The target is a thiol:disulfide interchange protein from Gammaproteobacteria.

Target sequence: MKKSLFIFALLMNFQTDVLSDENNYLFKQEKILPANEVFVISTKNENNKIYVEWRIRENYYLYFDSIKIQNKKEPIRYKILESSVYETEDEYFGKTKIYKDYLKIVFNDNYDESDHAIFYQGCAEQGFCYPIQKYIL

Starting binder sequence: NNESEEERLERIAREILQELREKGYADKKGGAFPMRIFMEMAAARGLDEDSANEVFQIIQEILLEEQEQ

Predicted complex (target, then binder):
Amino acid sequence: MKKSLFIFALLMNFQTDVLSDENNYLFKQEKILPANEVFVISTKNENNKIYVEWRIRENYYLYFDSIKIQNKKEPIRYKILESSVYETEDEYFGKTKIYKDYLKIVFNDNYDESDHAIFYQGCAEQGFCYPIQKYIL
Amino acid sequence: NNESEEERLERIAREILQELREKGYADKKGGAFPMRIFMEMAAARGLDEDSANEVFQIIQEILLEEQEQ
């Protein structure tokens, strides 16, 4: 019951987002939003753990297998705390798993040097894909 | 020319990225490009789905390296 209510509530919050009406003659060029507006990432460091949260715009998604964390190019394991995982048939690359709406993960910060990078990649459902995003902590 | 498959796919990746840029698909804010256009360019070069996916990943690596310079 709570999971269904969360999904429904997230969908209801979508209505406040309107298409830009500022420049109709640039409408086609403004359909591609910057990655940092559609995959909104934030972090919180607490008790030697780093929490990472994505808010994912409606009609956008992150690839399940694209989420990687490194410290000085060494891979770091992470745990998924909260996510909405879907399996979809990407008409370009076949069956794949994606995150929609929300993703929250955590990893241990056991390093004296805070030199972490977070990688993620996603697409718009309308058919364009962003380069791999790199977020430096 | 005795090009390995890996070398061939990397060459094709750079060719497609250049074509995307020349035609204005890849120089948009955020660097996103239409997947239909990419797939048409891959198909024009005889790539199957698996090779096109590999070429797409090579393009992603090239773009990431460019951001780090």
């Amino acid at each position: 019951m709570k999971k269904s209510l969360f999904i429904f509530a997230l969908l209801m919050n979508f209505q406040t987002d309107v298409l830009s009406d500022e420049n109709n003659y640039l409408f086609k060029q403004e359909k591609i939003l910057p990655a940092n507006e559609v995959f909104v990432i934030s972090t919180k460091n607490e008790n030697n753990k780093i929490y990472v949260e994505w808010r994912i715009r409606e009609n956008y998604y992150l690839y399940f297998d694209s989420i990687k964390i490194q410290n000085k190019k060494e891979p770091i394991r992470y745990k998924i705390l909260e996510s909405s995982v879907y399996e979809t048939e990407d008409e370009y690359f076949g069956k794949t798993k994606i995150y929609k709406d929300y993703l929250k993960i955590v990893f241990n910060d056991n390093y004296d040097e805070s030199d972490h990078a977070i990688f993620y990649q996603g697409c718009a459902e309308q058919g364009f894909c962003y380069p791999i995003q790199k977020y430096i902590l | 020319n005795n090009e390995s498959e890996e070398e061939r796919l990397e060459r094709i990746a750079r060719e497609i990225l250049q074509e995307l840029r020349e035609k204005g698909y890849a120089d948009k804010k955020g660097g996103a490009f239409p997947m239909r256009i990419f797939m048409e360019m891959a198909a024009a070069r005889g790539l199957d789905e698996d090779s096109a996916n590999e070429v797409f990943q090579i393009i992603q690596e090239i773009l990431l390296e460019e951001q780090e310079q």

All structures and binding outcomes here are computed predictions, not laboratory measurements.

What does Gly30Thr + Asn53Met do to the starting binder?

Prediction: Predicted binding is far stronger, and this mutant becomes the parent. The starting binder has no reliable placement on the target, but now loop residue Thr30 rests against target Ile32 and Tyr130, while Met53 in helix 3 meets target Phe93. Both add nonpolar surface, and either may help anchor the binder.

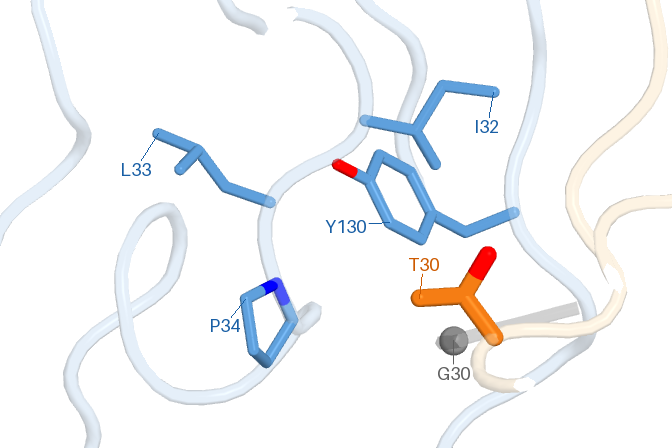
Gly30Thr beside target Ile32 and Tyr130, with the old residue gray, the new one orange and target residues blue. Only one of the repeated predictions is pictured each time, with dashes for its possible hydrogen bonds; the description keeps to bonds found in a majority of the models.

How does Asp27Ser + Phe56Leu + Gln60Ile + Leu63Ile compare with this parent?

Prediction: It is predicted to bind far worse, with no dependable pose. In the parent, Asp27 touches target Ile32, Phe56 lies against target Phe93 and Gln121, and Leu63 meets target Pro131. Binder Gln60 hydrogen-bonds to target Gln121 and the Ile32-distant backbone of Ile132. Losing that amide or the aromatic ring may unseat helix 3.

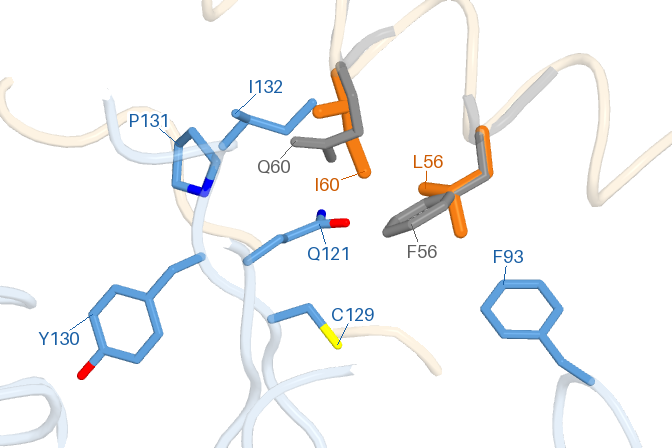
Gln60Ile and Phe56Leu with target Phe93, Gln121 and Ile132.

What follows from Asp27Trp + Phe56His?

Prediction: Predicted binding is much weaker, and the binder cannot be placed confidently. Histidine may be too polar beside target Phe93, or tryptophan too bulky beside target Ile32.

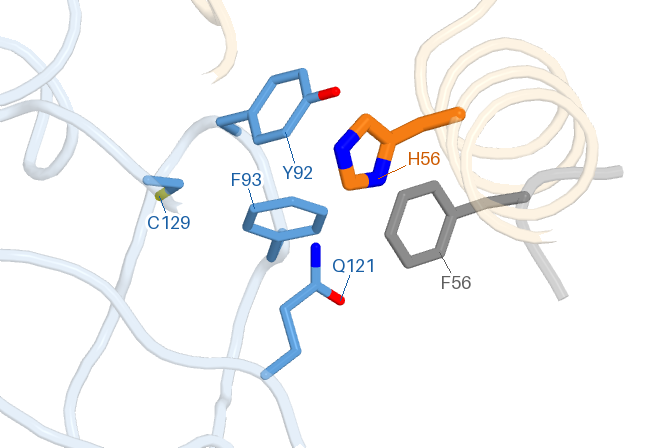
Phe56His with target Phe93, Gln121 and Cys129.

How does Phe33Tyr + Met39Gln + Glu49Leu + Glu68Ile fare?

Prediction: The set is predicted to be deleterious. Binder Ile68 gives up a salt bridge to target Lys134, and hydrogen bonds from binder positions 49 and 60 to target Gly94 and Gln121 disappear. A new bond from binder Gln39 to the target Tyr92 backbone apparently cannot compensate. Loop residue 33 keeps its backbone bond to target Cys129.

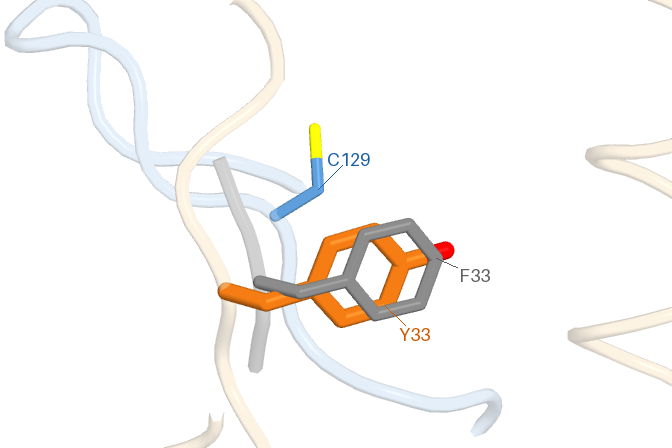
Phe33Tyr beside target Cys129.

What is the effect of Lys29Met + Glu68Lys?

Prediction: This mutant is predicted to bind worse. Binder position 29 makes no lasting contact either way, so the charge reversal at the end of helix 3 is the likelier cause. It breaks the bridge to target Lys134 and puts a positive charge near target Lys73.

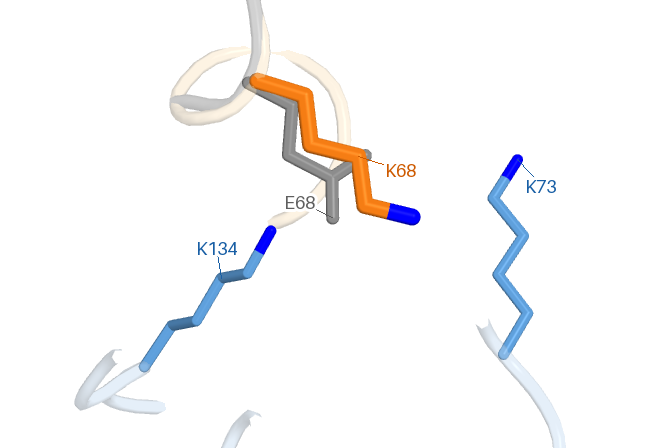
Glu68Lys with target Lys73 and Lys134.

What happens with Asp27Gln + Leu63Asn?

Prediction: Predicted binding is far weaker. The new side chains only graze target Ile32 and Pro131, where the old ones pack, and binder Thr30 also loses target Ile32, although binder Pro34 gains target Phe128. Short, polar asparagine is probably a poor partner for a proline ring.

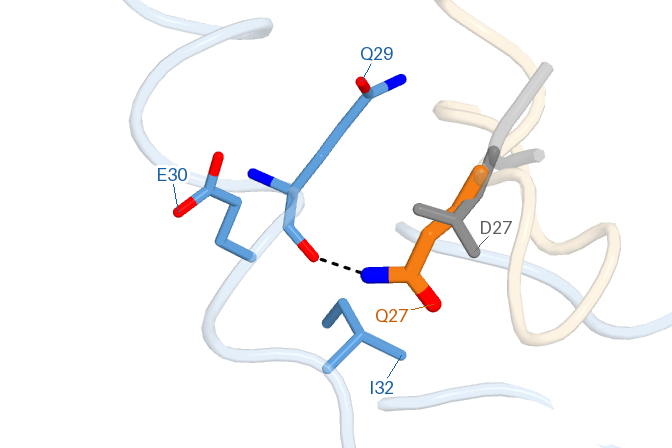
Asp27Gln with target Gln29, Glu30 and Ile32.

How does the parent respond to Asn1Met + Glu49Lys + Gln57Val + Gln60Ala?

Prediction: Together these are predicted to be strongly deleterious. Binder Ala60 still touches target Ile132 but loses both of glutamine's hydrogen bonds, while Lys49 trades a bond to the target Gly94 backbone for contact with target Tyr92. These losses seem to outweigh gains elsewhere, including a salt bridge from binder Arg36 to target Glu91. Binder positions 1 and 57 make no steady contact.

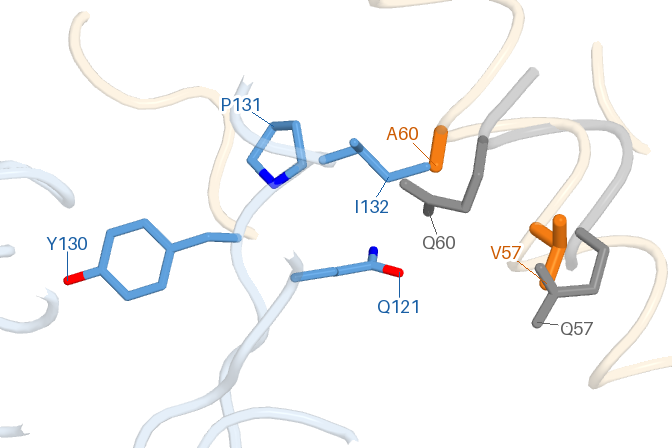
Gln60Ala and Gln57Val with target Gln121 and Ile132.

What comes of Ala32Pro + Leu64Lys?

Prediction: The pair is predicted to bind much worse, leaving no trustworthy pose. The parent's Ala32 sits against target Phe128 and Tyr130, and its Leu64 against target Phe119 and Ile132. Proline may distort the binder loop, and lysine would bring charge into a hydrophobic patch.

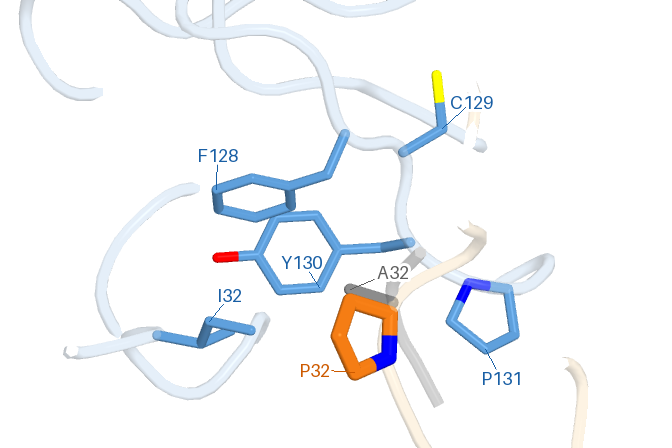
Ala32Pro with target Phe128, Cys129 and Tyr130.

What does Glu49Asp + Gln67Glu do?

Prediction: It is predicted to be neutral and is not carried forward. The shorter Asp49 loses the bond to target Gly94, Glu67 gives up faint contacts with target Ile132 and Lys134, and binder Met35 slips off target Tyr92. These contacts appear dispensable here.

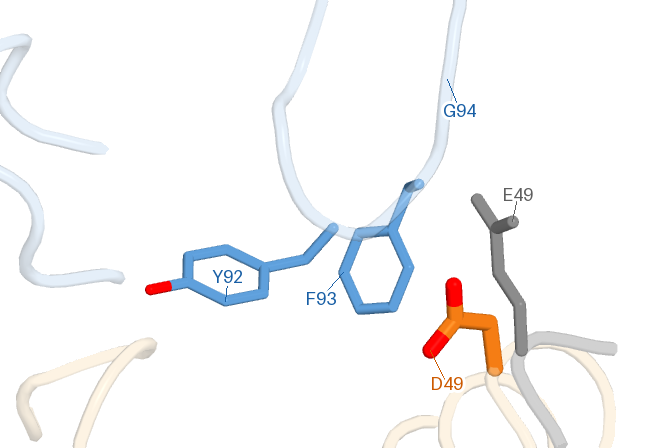
Glu49Asp with target Tyr92, Phe93 and Gly94.

How does Lys29Gly + Glu68Leu compare?

Prediction: Predicted binding is weaker. Binder residue 29 stays off the interface, while Leu68 cannot form the salt bridge to target Lys134, again suggesting that the charge matters. The binder also shifts, losing the contacts of its Glu49 with target Gly94 and, in packing, its Gln60 with target Gln121.

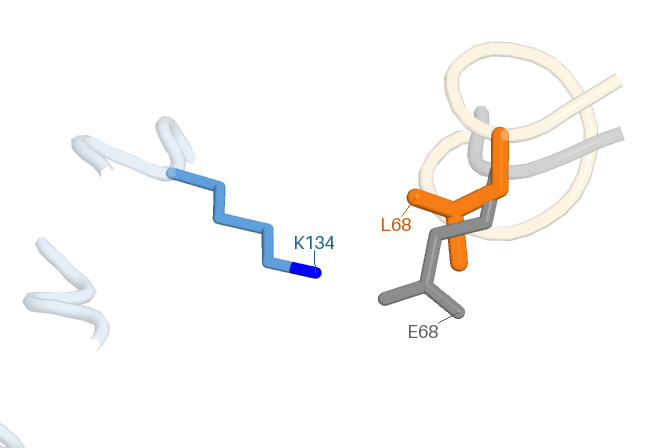
Glu68Leu beside target Lys134.

What is the outcome of Asp27Glu + Met35Tyr + Phe56Val + Glu68Lys?

Prediction: This mutant is predicted to bind far worse, and its placement is uncertain. In the parent, Met35 of helix 2 nestles among target Tyr92, Phe93 and Cys129, where a rigid ring may not fit. Binder Phe56 and Glu68 are also lost, so the cause cannot be isolated.

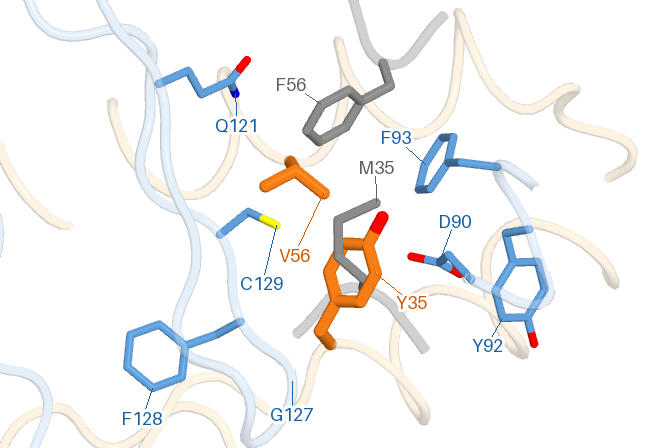
Met35Tyr and Phe56Val with target Tyr92, Phe93, Gln121 and Cys129.

How does Met39Ala + Leu63His fare?

Prediction: The pair is predicted to be beneficial and gives the new parent. Ala39 in helix 2 still meets target Tyr92, and His63 in helix 3 still meets target Pro131. Binder Glu49 and Gln60 lose hydrogen bonds to target Gly94 and Gln121, so the contacts do not explain the gain.

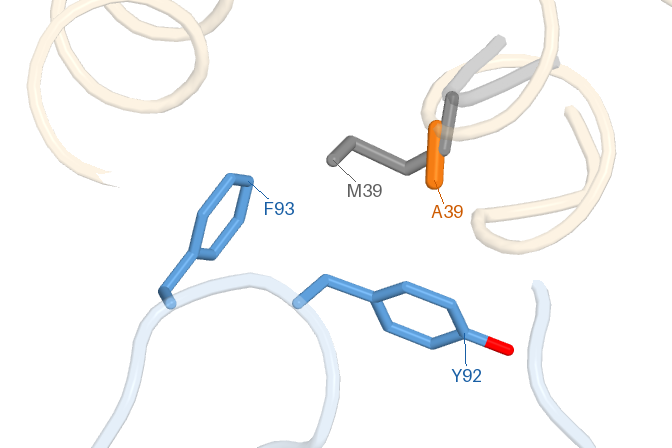
Met39Ala with target Tyr92 and Phe93.

What happens with Met35Lys + Gln60Gly + Glu61Gln + His63Ile?

Prediction: Predicted binding is stronger, and all four changes enter the parent. Binder Lys35 keeps methionine's packing and its backbone bond to target Gly127, adding a salt bridge to target Asp90 and hydrogen bonds to target Tyr61 and Tyr63. A nonpolar stem with a charged tip plausibly suits this site, though the change is not tested alone.

In helix 3, Gly60 loses glutamine's packing but bonds backbone to backbone with target Ile132, which Gln61 just brushes, and Ile63 stays on target Pro131. Binder Glu49 and Ala52 settle against target Phe93, and binder Arg36 against target Tyr92, while binder Glu68 loses a bridge to target Lys73.

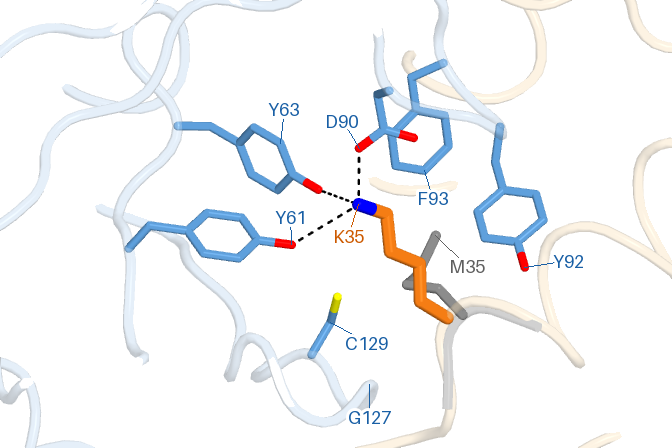
Met35Lys with target Tyr61, Tyr63, Asp90 and Tyr92.

What is the effect of Phe33Tyr + Ala39Asp + Leu64Ile + Glu68Asp?

Prediction: The set is predicted to be highly deleterious. Binder positions 33, 64 and 68 keep their contacts, but Asp39 sits close to target Asp90 and may repel it. Binder Lys35 loses its bonds to target Tyr61 and Tyr63 and its packing against target Tyr92, even as other binder residues gain contact with that ring.

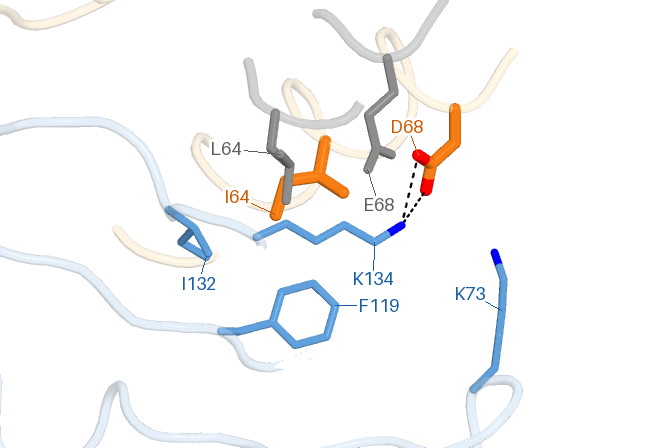
Leu64Ile and Glu68Asp with target Phe119, Ile132 and Lys134.

How does the parent respond to Tyr25Phe + Glu49Lys?

Prediction: Predicted binding is about the same, and the parent is kept. Binder residue 25 has no steady contact in either form. Lys49 stays on target Phe93, adding contact with target Tyr92 and a bond to the target Glu91 backbone, without evident benefit.

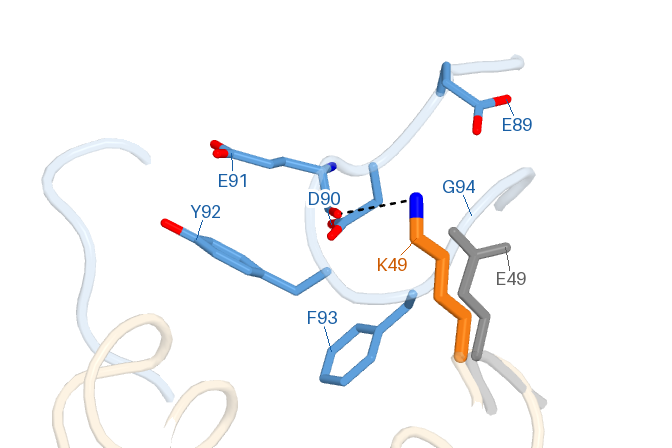
Glu49Lys with target Glu91, Tyr92 and Phe93.

What comes of Thr30Met + Ala32Leu + Lys35Phe + Ile63Trp?

Prediction: It is predicted to bind far worse, and no reliable pose emerges. Phenylalanine cannot reproduce lysine's polar bonds, and the larger side chains at binder positions 30, 32 and 63 may crowd target Tyr130 and Pro131.

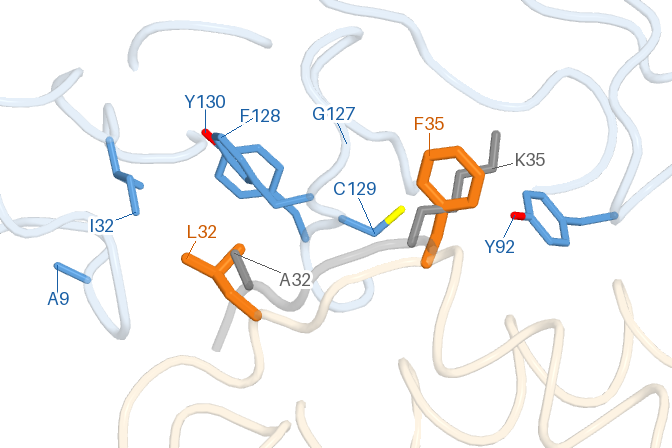
Lys35Phe and Ala32Leu with target Tyr92, Cys129 and Tyr130.

What does Tyr25Val + Arg36Ala do?

Prediction: The pair is predicted to be neutral, leaving the parent in place. Binder Val25 remains off the interface, and Ala36 still touches target Tyr92, suggesting that arginine's length and charge add little.

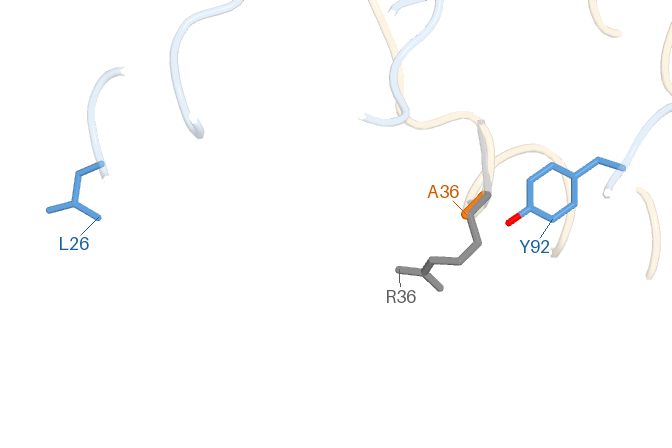
Arg36Ala with target Leu26 and Tyr92.

How does Glu49Val + Gly60Phe fare?

Prediction: Predicted binding is much weaker. Binder Val49 stays on target Phe93, and Phe60 touches target Gln121 and Cys129 through Ile132, but glycine's backbone bond is gone. Binder Ala52, Met53 and Phe56 lose target Phe93, Tyr63 and Gln121 respectively, as though the ring props helix 3 away.

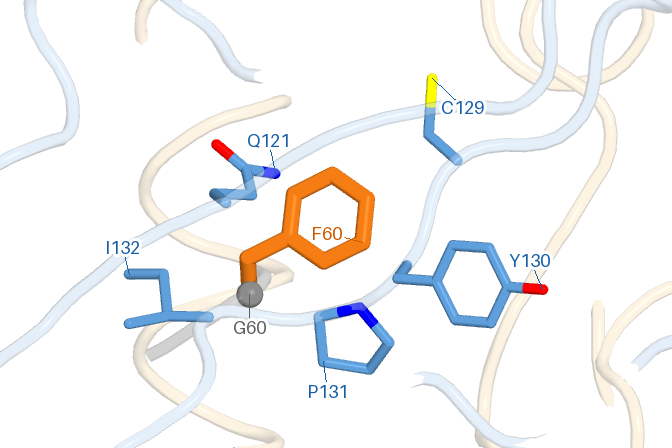
Gly60Phe with target Gln121, Pro131 and Ile132.

The best design carries Gly30Thr + Met35Lys + Met39Ala + Asn53Met + Gln60Gly + Glu61Gln + Leu63Ile and is predicted to bind far better than the start.

Final binder sequence: NNESEEERLERIAREILQELREKGYADKKTGAFPKRIFAEMAAARGLDEDSAMEVFQIIGQIILEEQEQ

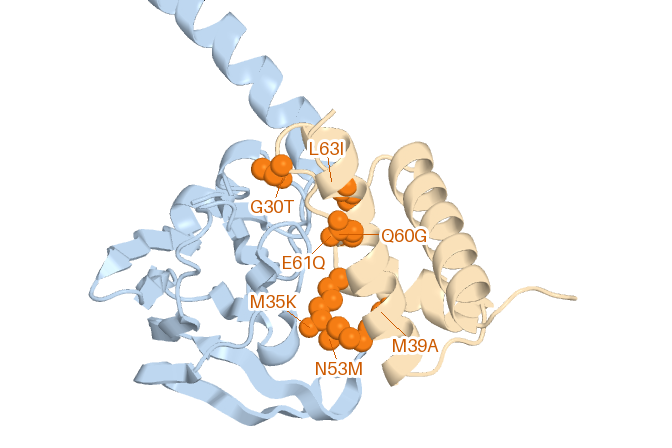
The whole final complex, target pale blue and binder pale orange, with side chains that differ from the start as orange spheres.

For this target, the predictions favor a binder loop with compact Thr30 and Ala32 against target Tyr130, and a backbone bond from position 33 to target Cys129. In helix 2 they favor Lys35, reaching target Asp90, Tyr61 and Tyr63, with small, uncharged Ala39 beside target Tyr92. In helix 3 they favor hydrophobic Met53 and Phe56 on target Phe93, Ile63 on target Pro131, and Leu64 on target Phe119 and Ile132. Binder position 60 does best when it hydrogen-bonds to the target Ile132 backbone, as glycine and glutamine do, and position 68 when glutamate pairs with target Lys134.

Binder positions 25, 36 and 49 tolerate some variation. Judging from combined changes, the predictions disfavor bulk at binder positions 32 and 60, rings at 35, an acid at 39, lysine at 64, and replacement of Asp27, Phe56 or Glu68.